The target is a cupin type-2 domain-containing protein from an unclassified Marinomonas, possibly just one domain of it.

Target sequence: MTQVLDLLTIARQLEIDTDHLVRQTDKVTQLLLRLGDGEYYPDELHANASETILVLEGDCHLQVNEDVLRLTAGQQITIEANKQHKFLTASECCLFVVFEKNREKQD

Starting nanobody, numbered sequentially along the chain: EVQLVESGGGLVQPGGSLRLSCVGSGRTRIARYMGWYRQAPGQEPEFLARISITDSTTYADSVKGRFTISRDLAKSTVYLQMDYLKPEDTAVYYCNARFGPRGEEAWGQGTQVTVSS

In silico complex, binder last:
């Protein structure tokens, strides 16, 4: 059954710092995530997938390796496999996050 | 609060197999990773295996080739297939998971695995 999803409305209703599964295939995982201003987030590194983070609303502060970035609504970044990153404090936002598995780098 | 529930432990002879399951309770919570540890009496907990949200796996050397971790992301369930079991594998087996992008780890209650001739 075909459904139209209002991703921003769903994300706004999530508990802070939880993931909500939108869609999953063999190669792609789509999540919604709501961040609240809080404590430090742990480092992340994904050996076999890229991660695209799209800001739906609010501000996302993100460190990728040594670079500190600020993303706002409508902006996205794709973090390639094996790049260390983490969300930083002062992030209050709704995000759409897509993991895409790297076929040529089979893990 | 999310709770994890292990099952599948029991008594098995050396060389046998067991499959452990661990399911997360909670609506649509998604684990950023899920994994397994074990602890034998009088010993420190030992990491065994972990599977990430992208299905990347990591194994401790002591179990690589004998244990296989897998999971069903939508059901928040992780599995540990244990083959060629040895008496040294006797322990309480715990699953854990981190839900969300923050360090909210949950642990199960443990399930006893006994390998005895």
């Amino acid at each position: 059954m075909t459904q139209v999803l209002d991703l921003l409305t769903i994300a706004r209703q999530l508990e802070i710092d939880t993931d909500h599964l939108v869609r999953q295939t063999d190669k792609v995982t789509q999540l919604l995530l709501r961040l609240g201003d809080g404590e430090y987030y742990p480092d992340e590194l994904h050996a076999n997938a890229s991660e695209t983070i799209l800001v739906l609303e609010g501000d996302c502060h993100l460190q990728v390796n040594e670079d500190v970035l600020r993303l706002t609504a409508g902006q996205q970044i794709t973090i390639e496999a094996n790049k260390q990153h983490k969300f930083l404090t002062a992030s209050e936002c709704c995000l759409f996050v897509v993991f895409e598995k790297n076929r040529e780098k089979q893990d | 609060e999310v709770q994890l529930v292990e099952s599948g432990g029991g008594l098995v002879q050396p060389g046998g197999s067991l499959r452990l399951s661990c399911v997360g309770s909670g609506r649509t919570r998604i684990a950023r990773y899920m994994g397994w540890y074990r602890q034998a009496p009088g010993q420190e907990p030992e990491f065994l295996a972990r599977i990430s949200i992208t299905d990347s796996t990591t194994y401790a050397d002591s179990v690589k080739g004998r244990f296989t971790i897998s999971r069903d992301l939508a059901k928040s369930t992780v599995y540990l297939q244990m083959d060629y079991l040895k008496p040294e594998d006797t322990a309480v087996y715990y699953c854990n998971a981190r839900f969300g992008p923050r360090g909210e780890e949950a642990w199960g209650q443990g399930t006893q695995v006994t390998v005895s001739s």

All structures and outcomes here are computed predictions, not measurements of binding.

Might the T28Y, D55E variant be expected to bind the target more poorly than the starting nanobody?

Result: No; it should bind better. In CDR2, Glu55 keeps the salt bridge that Asp55 makes with target Lys101, though it no longer nestles against that residue. Position 28, in CDR1, has no lasting contact as either threonine or tyrosine. The longer acid may reach the lysine more comfortably, but the contacts do not explain the gain. This variant becomes the reference, the design to which further changes are made and compared.

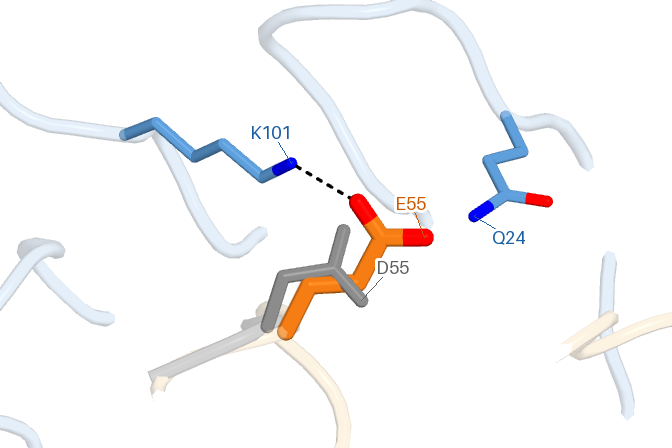
D55E near target Gln24 and Lys101, with the old side chain in gray, the new one in orange and target residues in blue. The close-ups each come from a single predicted structure, whose polar contacts are dashed; the text goes by what most predictions agree on, which may be fewer bonds.

Do S56D and R102S improve complementarity with the target?

Result: No, predicted binding is about the same. In CDR2, Ser56 only grazes target Ala47 and Asn48, whereas Asp56 hydrogen-bonds to both, but binder Thr54 loses its own bonds to Asn48. In CDR3, Ser102 replaces the arginine's salt bridge to target Asp17 with hydrogen bonds. Gains and losses appear to cancel, and the reference stays.

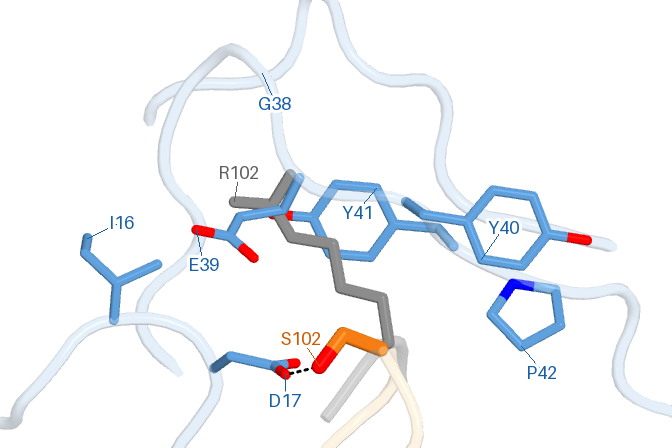
R102S beside target Asp17, Tyr40 and Tyr41.

After P101V and R102K, how well does this binder bind?

Result: Probably about as well as before. In CDR3, Pro101 rests against target Asp17 and Leu33, while Val101 lies against Tyr41 and Phe87. Both new residues form backbone hydrogen bonds to Asp17, but Lys102 does not keep the arginine's salt bridge. This looks like an even trade, and neither change is kept.

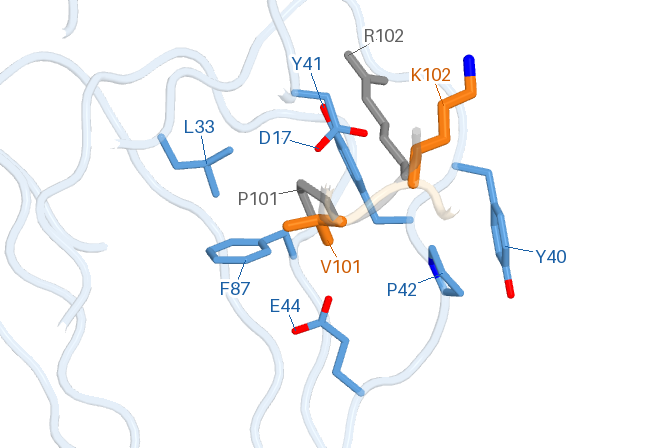
P101V and R102K among target Asp17, Leu33, Tyr41 and Phe87.

Should the combination R32V, T54S and F99L be avoided?

Result: Yes, predicted binding drops sharply, and the complex cannot be modelled reliably. Valine cannot reproduce the salt bridge from Arg32, in CDR1, to target Asp19. Thr54 hydrogen-bonds to target Asn48 and fits against target Ala49 and Phe99; serine keeps the hydroxyl but lacks the methyl group. The binder's own Phe99, in CDR3, has no stable contact to lose. The first two changes are the likelier causes, and the variant is dropped.

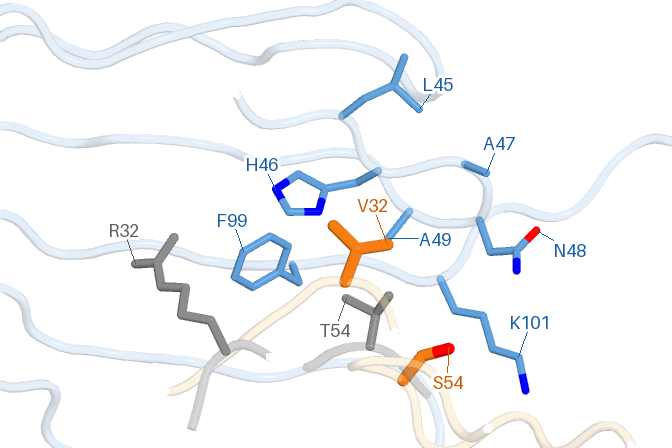
T54S and R32V, with target Asn48, Ala49 and Phe99.

Might the R32H, G100I, P101W variant be expected to bind more poorly?

Result: Yes, much poorer binding is expected. His32 offers target Asp19 a hydrogen bond in place of the salt bridge. In CDR3, Gly100 only brushes target Asp17 and Asp19, whereas Ile100 meets Glu44 and bonds to the backbone of Tyr41. Trp101 lies against target Asp17, Asp19 and Tyr40, giving up Leu33. The new contacts may not make up for a lost charge pair and a bulkier loop. The reference stays.

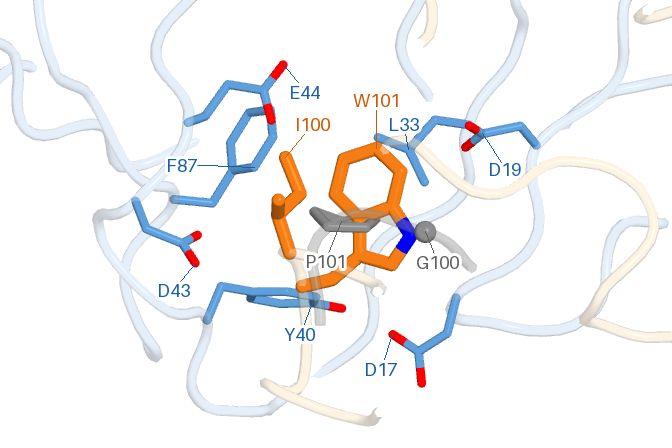
P101W and G100I near target Asp17, Asp19, Tyr40 and Glu44.

Do T54N, G100P and R102H give a better fit to the target?

Result: No, predicted binding is far worse, and no trustworthy complex emerges. Asparagine is probably a poorer match than Thr54 for the nonpolar target Ala49 and Phe99. Proline restricts the backbone where Gly100 allows it freedom, and His102 is unlikely to keep the salt bridge to target Asp17. These effects cannot be separated, and all are discarded.

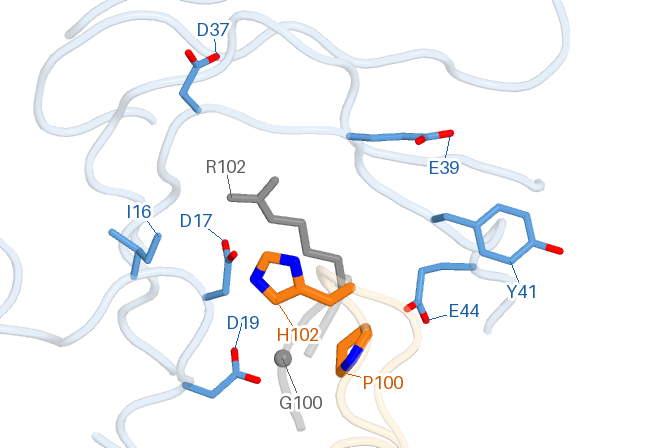
R102H and G100P near target Asp17, Asp19 and Tyr41, with the variant laid onto the reference pose.

After R102S alone, how well does this binder bind?

Result: Probably about as well as before. Ser102 gives up the salt bridge to target Asp17, but hydrogen-bonds to that residue, partly through its backbone, and touches Tyr41. A small hydroxyl thus seems able to stand in for the charge here. The match with the S56D, R102S outcome also suggests that S56D adds little overall. The reference keeps Arg102.

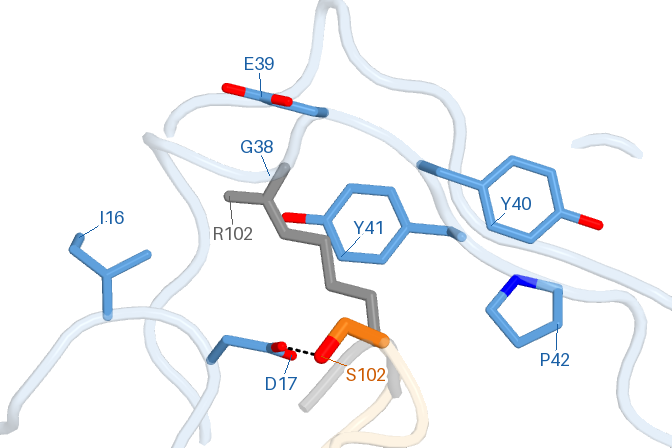
R102S on its own, with target Asp17 and Tyr41.

Should the CDR1 pair R29L and R32L be avoided?

Result: Yes, predicted binding falls steeply. Position 29 merely skims target Asp19 before and after. Leu32, however, loses the salt bridge to Asp19 and only just reaches target Glu44. Binder Ile30 gains target Leu31 and binder Pro101 gains Thr18, evidently too little to compensate. As with valine and histidine, the likely problem is losing a positive charge beside an acidic loop, although R29L may contribute. The pair is set aside.

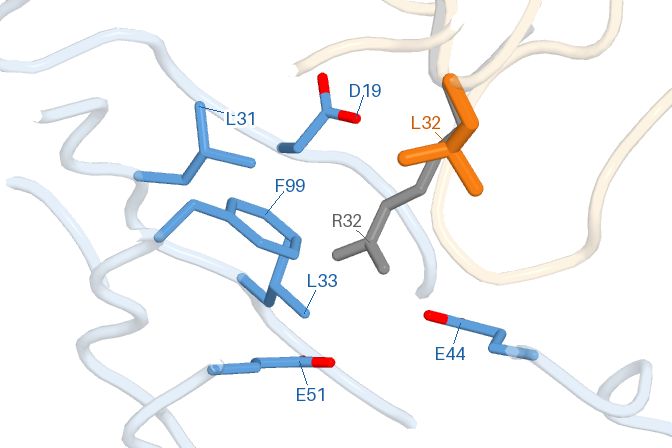
R32L with target Asp19, Leu31, Leu33 and Glu44.

Might the I53L, F99W, P101S variant be expected to bind more poorly?

Result: Yes, poorer binding is expected. In CDR2, Leu53 touches target Phe99 just as Ile53 does. Binder Trp99 gains a contact with target Thr18. Ser101 keeps the proline's partners, target Asp17 and Leu33, adds Tyr41 and hydrogen-bonds to the Asp17 backbone. The contacts do not account for the decline, though a polar serine may suit these greasy neighbors poorly. The reference stays.

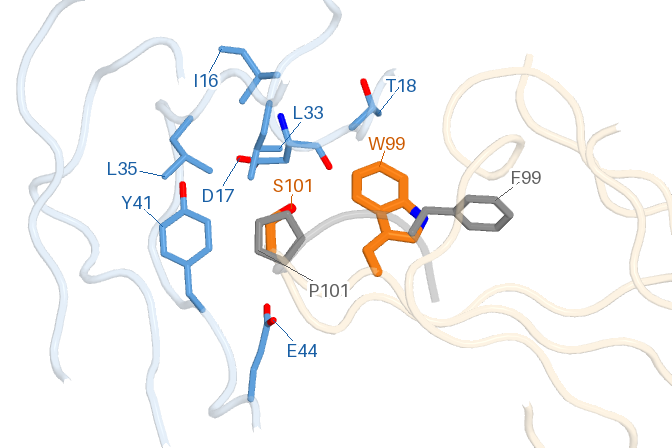
P101S and F99W near target Asp17, Thr18, Leu33 and Tyr41.

Do G100W, P101F and R102G improve complementarity at the interface?

Result: No, predicted binding worsens greatly. Trp100 spreads over target Leu33, Leu35, Tyr41 and Glu44, which the glycine does not do. Phe101 retains only Asp17, and Gly102 loses the salt bridge with no lasting contact in return. Adjacent large rings may force CDR3 into a less favorable position. The variant is dropped.

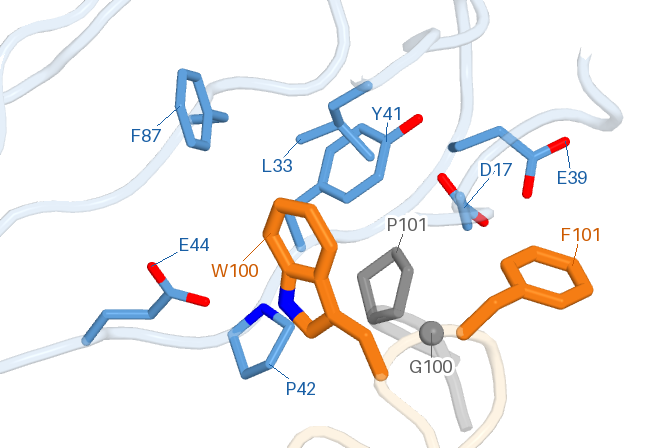
P101F and G100W with target Asp17, Leu33, Tyr41 and Glu44, the old binder laid onto the new pose.

After Y33F, R98L and R102G, how well does this binder bind?

Result: Probably less well than before. Leu98, in CDR3, loses the arginine's salt bridge to target Glu44. Gly102 loses the one to Asp17 and only brushes that residue, Tyr40 and Tyr41. In CDR1, Phe33 gives up the tyrosine's faint contact with target Leu45 and His46. Leaving target acids without their partners is a plausible cost, and none of the changes is kept.

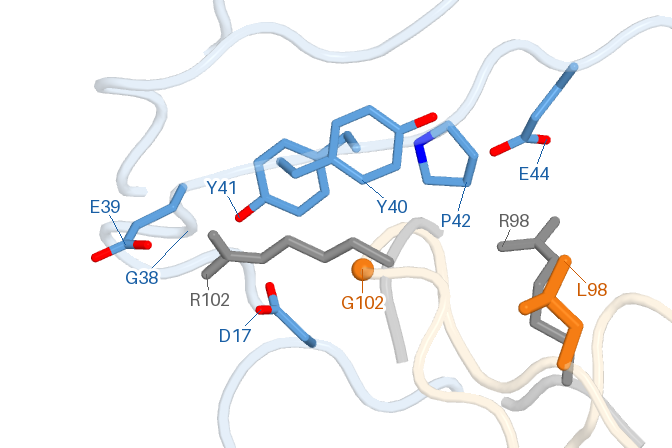
R102G and R98L near target Asp17, Tyr40, Tyr41 and Glu44.

Should the combination S56Y, F99Y and P101L be avoided?

Result: No, it boosts predicted binding. Tyr56 lies against target Ala47 and Asn48, which the serine hardly reaches. Leu101 trades the proline's packing with target Asp17 and Leu33 for Tyr40 and Phe87, and forms a backbone hydrogen bond to Asp17. Binder Tyr99, like the phenylalanine, has no lasting contact.

Elsewhere, binder Tyr28 pairs backbone to backbone with target Leu21, and Arg102 exchanges its Asp17 salt bridge for a backbone hydrogen bond. Fuller packing at 56 and 101 probably helps, though no change is isolated. This variant becomes the reference.

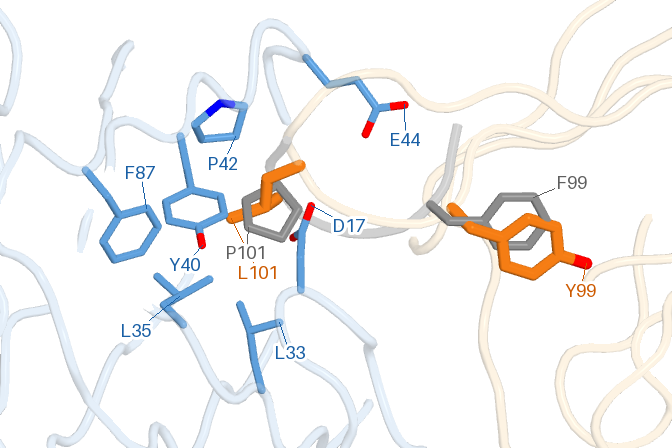
P101L and F99Y with target Asp17, Leu33, Tyr40 and Phe87.

Might the I30S, G100Y, R102F variant be expected to bind more poorly?

Result: Yes, far poorer binding is expected, with no dependable placement on the target. In the reference, Ile30 of CDR1 leans on target Leu21 and bonds to the Asp19 backbone; serine offers much less nonpolar surface. Phenylalanine cannot make polar side-chain contacts in the loop where Arg102 bonds to target Asp37, Glu39 and Tyr40. Tyr100 again replaces a glycine that may be needed for its small size or flexibility. The reference stays.

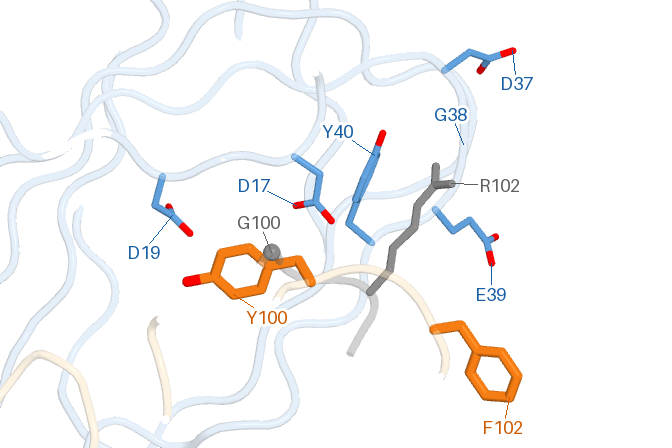
R102F and G100Y near target Asp17, Asp37, Glu39 and Tyr40, with the variant laid onto the reference pose.

Does R102S improve complementarity in the reference that carries Leu101?

Result: Yes, predicted binding improves. Ser102 gives up the arginine's bonds to target Asp37, Glu39 and Tyr40, keeps the backbone bond to Asp17 and adds a side-chain bond to it. Binder Leu101 shifts from target Tyr40 to Glu44. The same change is neutral in the Pro101 design, perhaps because there it costs a salt bridge that this reference has already lost. Ser102 is carried forward.

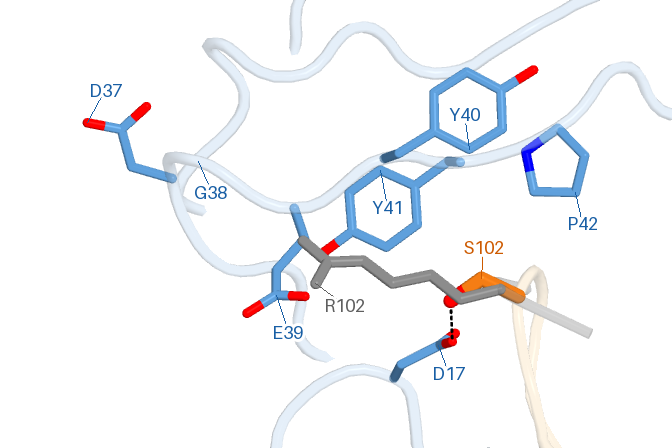
R102S with target Asp17, Asp37, Glu39 and Tyr40.

After R27S, T57I and L101N, how well does this binder bind?

Result: Probably less well than before. Leu101 sits among target Leu33, Tyr41, Glu44 and Phe87. Asn101 adds hydrogen bonds to Asp17 and the Tyr41 backbone and touches Tyr40 and Phe87, but loses Leu33 and Glu44. Position 27, in CDR1, has no stable contact either way, and Ile57, in CDR2, loses only a glancing one with target Gln106. The largely hydrophobic site around 101 seems to prefer leucine to an amide of similar size. The reference stays.

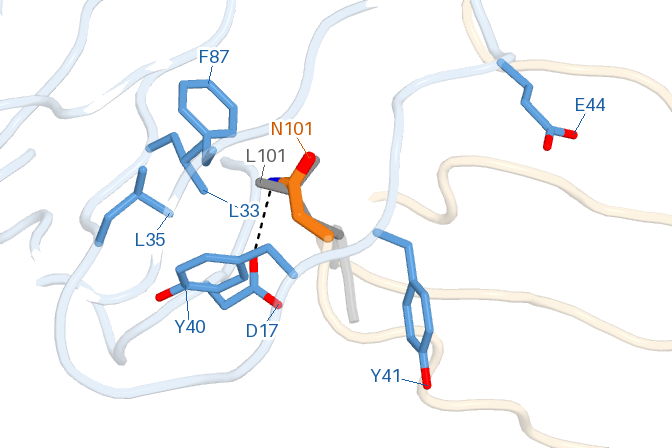
L101N among target Asp17, Leu33, Tyr40, Tyr41 and Phe87.

Should the combination I30V, L101P and S102R be avoided?

Result: Yes, predicted binding drops. Arg102 regains the salt bridge to target Asp17, but Pro101 loses Phe87 and Glu44, and, having no backbone NH, cannot donate the leucine's hydrogen bond to Asp17. Val30 keeps target Leu21 and adds Leu31 and a backbone bond with Asp19, while binder Tyr28 also touches Leu21. Since CDR1 gains contacts, the CDR3 reversions are the likelier cause. The variant is set aside.

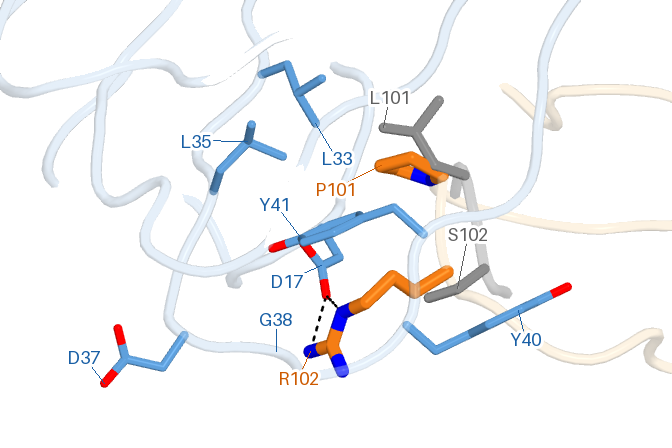
L101P and S102R with target Asp17, Leu33 and Tyr41.

Might the I30V, Y33D, E104V variant be expected to bind more poorly?

Result: No; it should bind better. Val30 now rests on target Asp19, where Ile30 rests on Leu21. Asp33 loses the tyrosine's light touch on target Leu45, and position 104, in CDR3, has no lasting contact before or after. Binder Leu101 additionally reaches target Leu35. The loops may settle more snugly, but the contacts do not show which change is responsible. This variant becomes the reference.

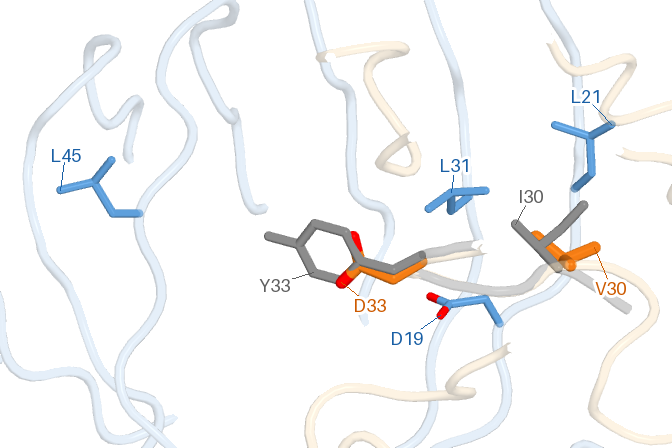
I30V and Y33D near target Asp19, Leu21 and Leu45.

Do R32E, Y56R and Y99S give a better fit to the target?

Result: No, predicted binding is far worse, and the binder cannot be placed with confidence. Arg32 in the reference forms salt bridges with both target Asp19 and Glu44, which a glutamate would be expected to repel. Arg56 removes the ring lying against target Ala47 and Asn48, while binder Tyr99 has only slight contact with Asp17 and Thr18 to lose. The charge reversal is the leading suspect, and the reference stays.

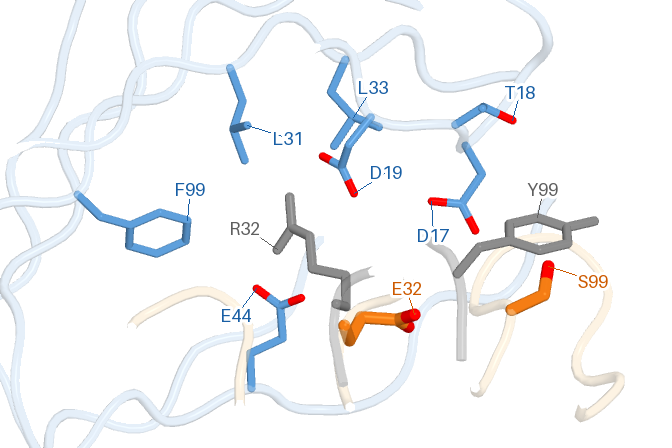
R32E and Y99S near target Asp17, Thr18, Asp19 and Glu44, with the variant laid onto the reference pose.

The best design overall carries T28Y, I30V, Y33D, D55E, S56Y, F99Y, P101L, R102S and E104V. It is predicted to bind far better than the starting nanobody, with a confidently modelled interface.

Its sequence: EVQLVESGGGLVQPGGSLRLSCVGSGRYRVARDMGWYRQAPGQEPEFLARISITEYTTYADSVKGRFTISRDLAKSTVYLQMDYLKPEDTAVYYCNARYGLSGVEAWGQGTQVTVSS

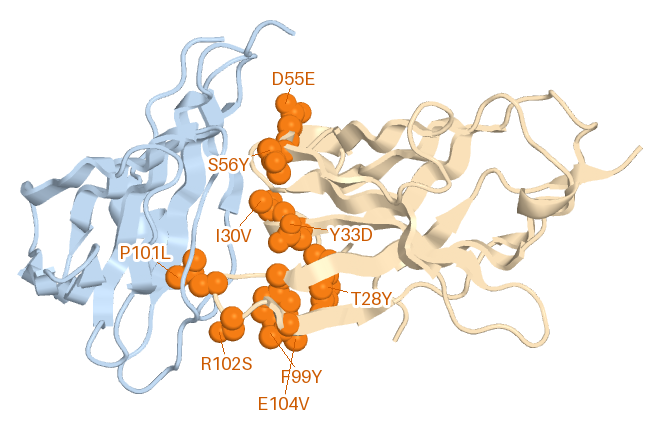
The whole final complex, with the target in pale blue, the binder in pale orange and side chains that differ from the start as orange spheres.

The predictions favor a binder that answers the target's acidic loops with positive charge. Arg32 bridges target Asp19 and Glu44, and in the best design Arg27 pairs with Glu15. In CDR3 they favor glycine at 100, leucine at 101 against target Leu33, Leu35, Tyr41 and Phe87, and, beside that leucine, a small hydrogen-bonding serine at 102 for Asp17.

In CDR2, the favored arrangement has hydrophobic Ile53 against target Leu31 and Phe99, Thr54 bonding to Asn48, an acid at 55 for Lys101, and an aromatic ring at 56 over Ala47 and Asn48. Binder Val30 touches target Asp19, and framework Leu73 covers Leu21 and Gln24.

The predictions argue most strongly against replacing Arg32, Thr54 or Gly100: every such variant is modelled as far worse, although each also carries other changes. Polar residues or large aromatic rings at 101 and glycine at 102 also appear only in variants predicted to bind less well.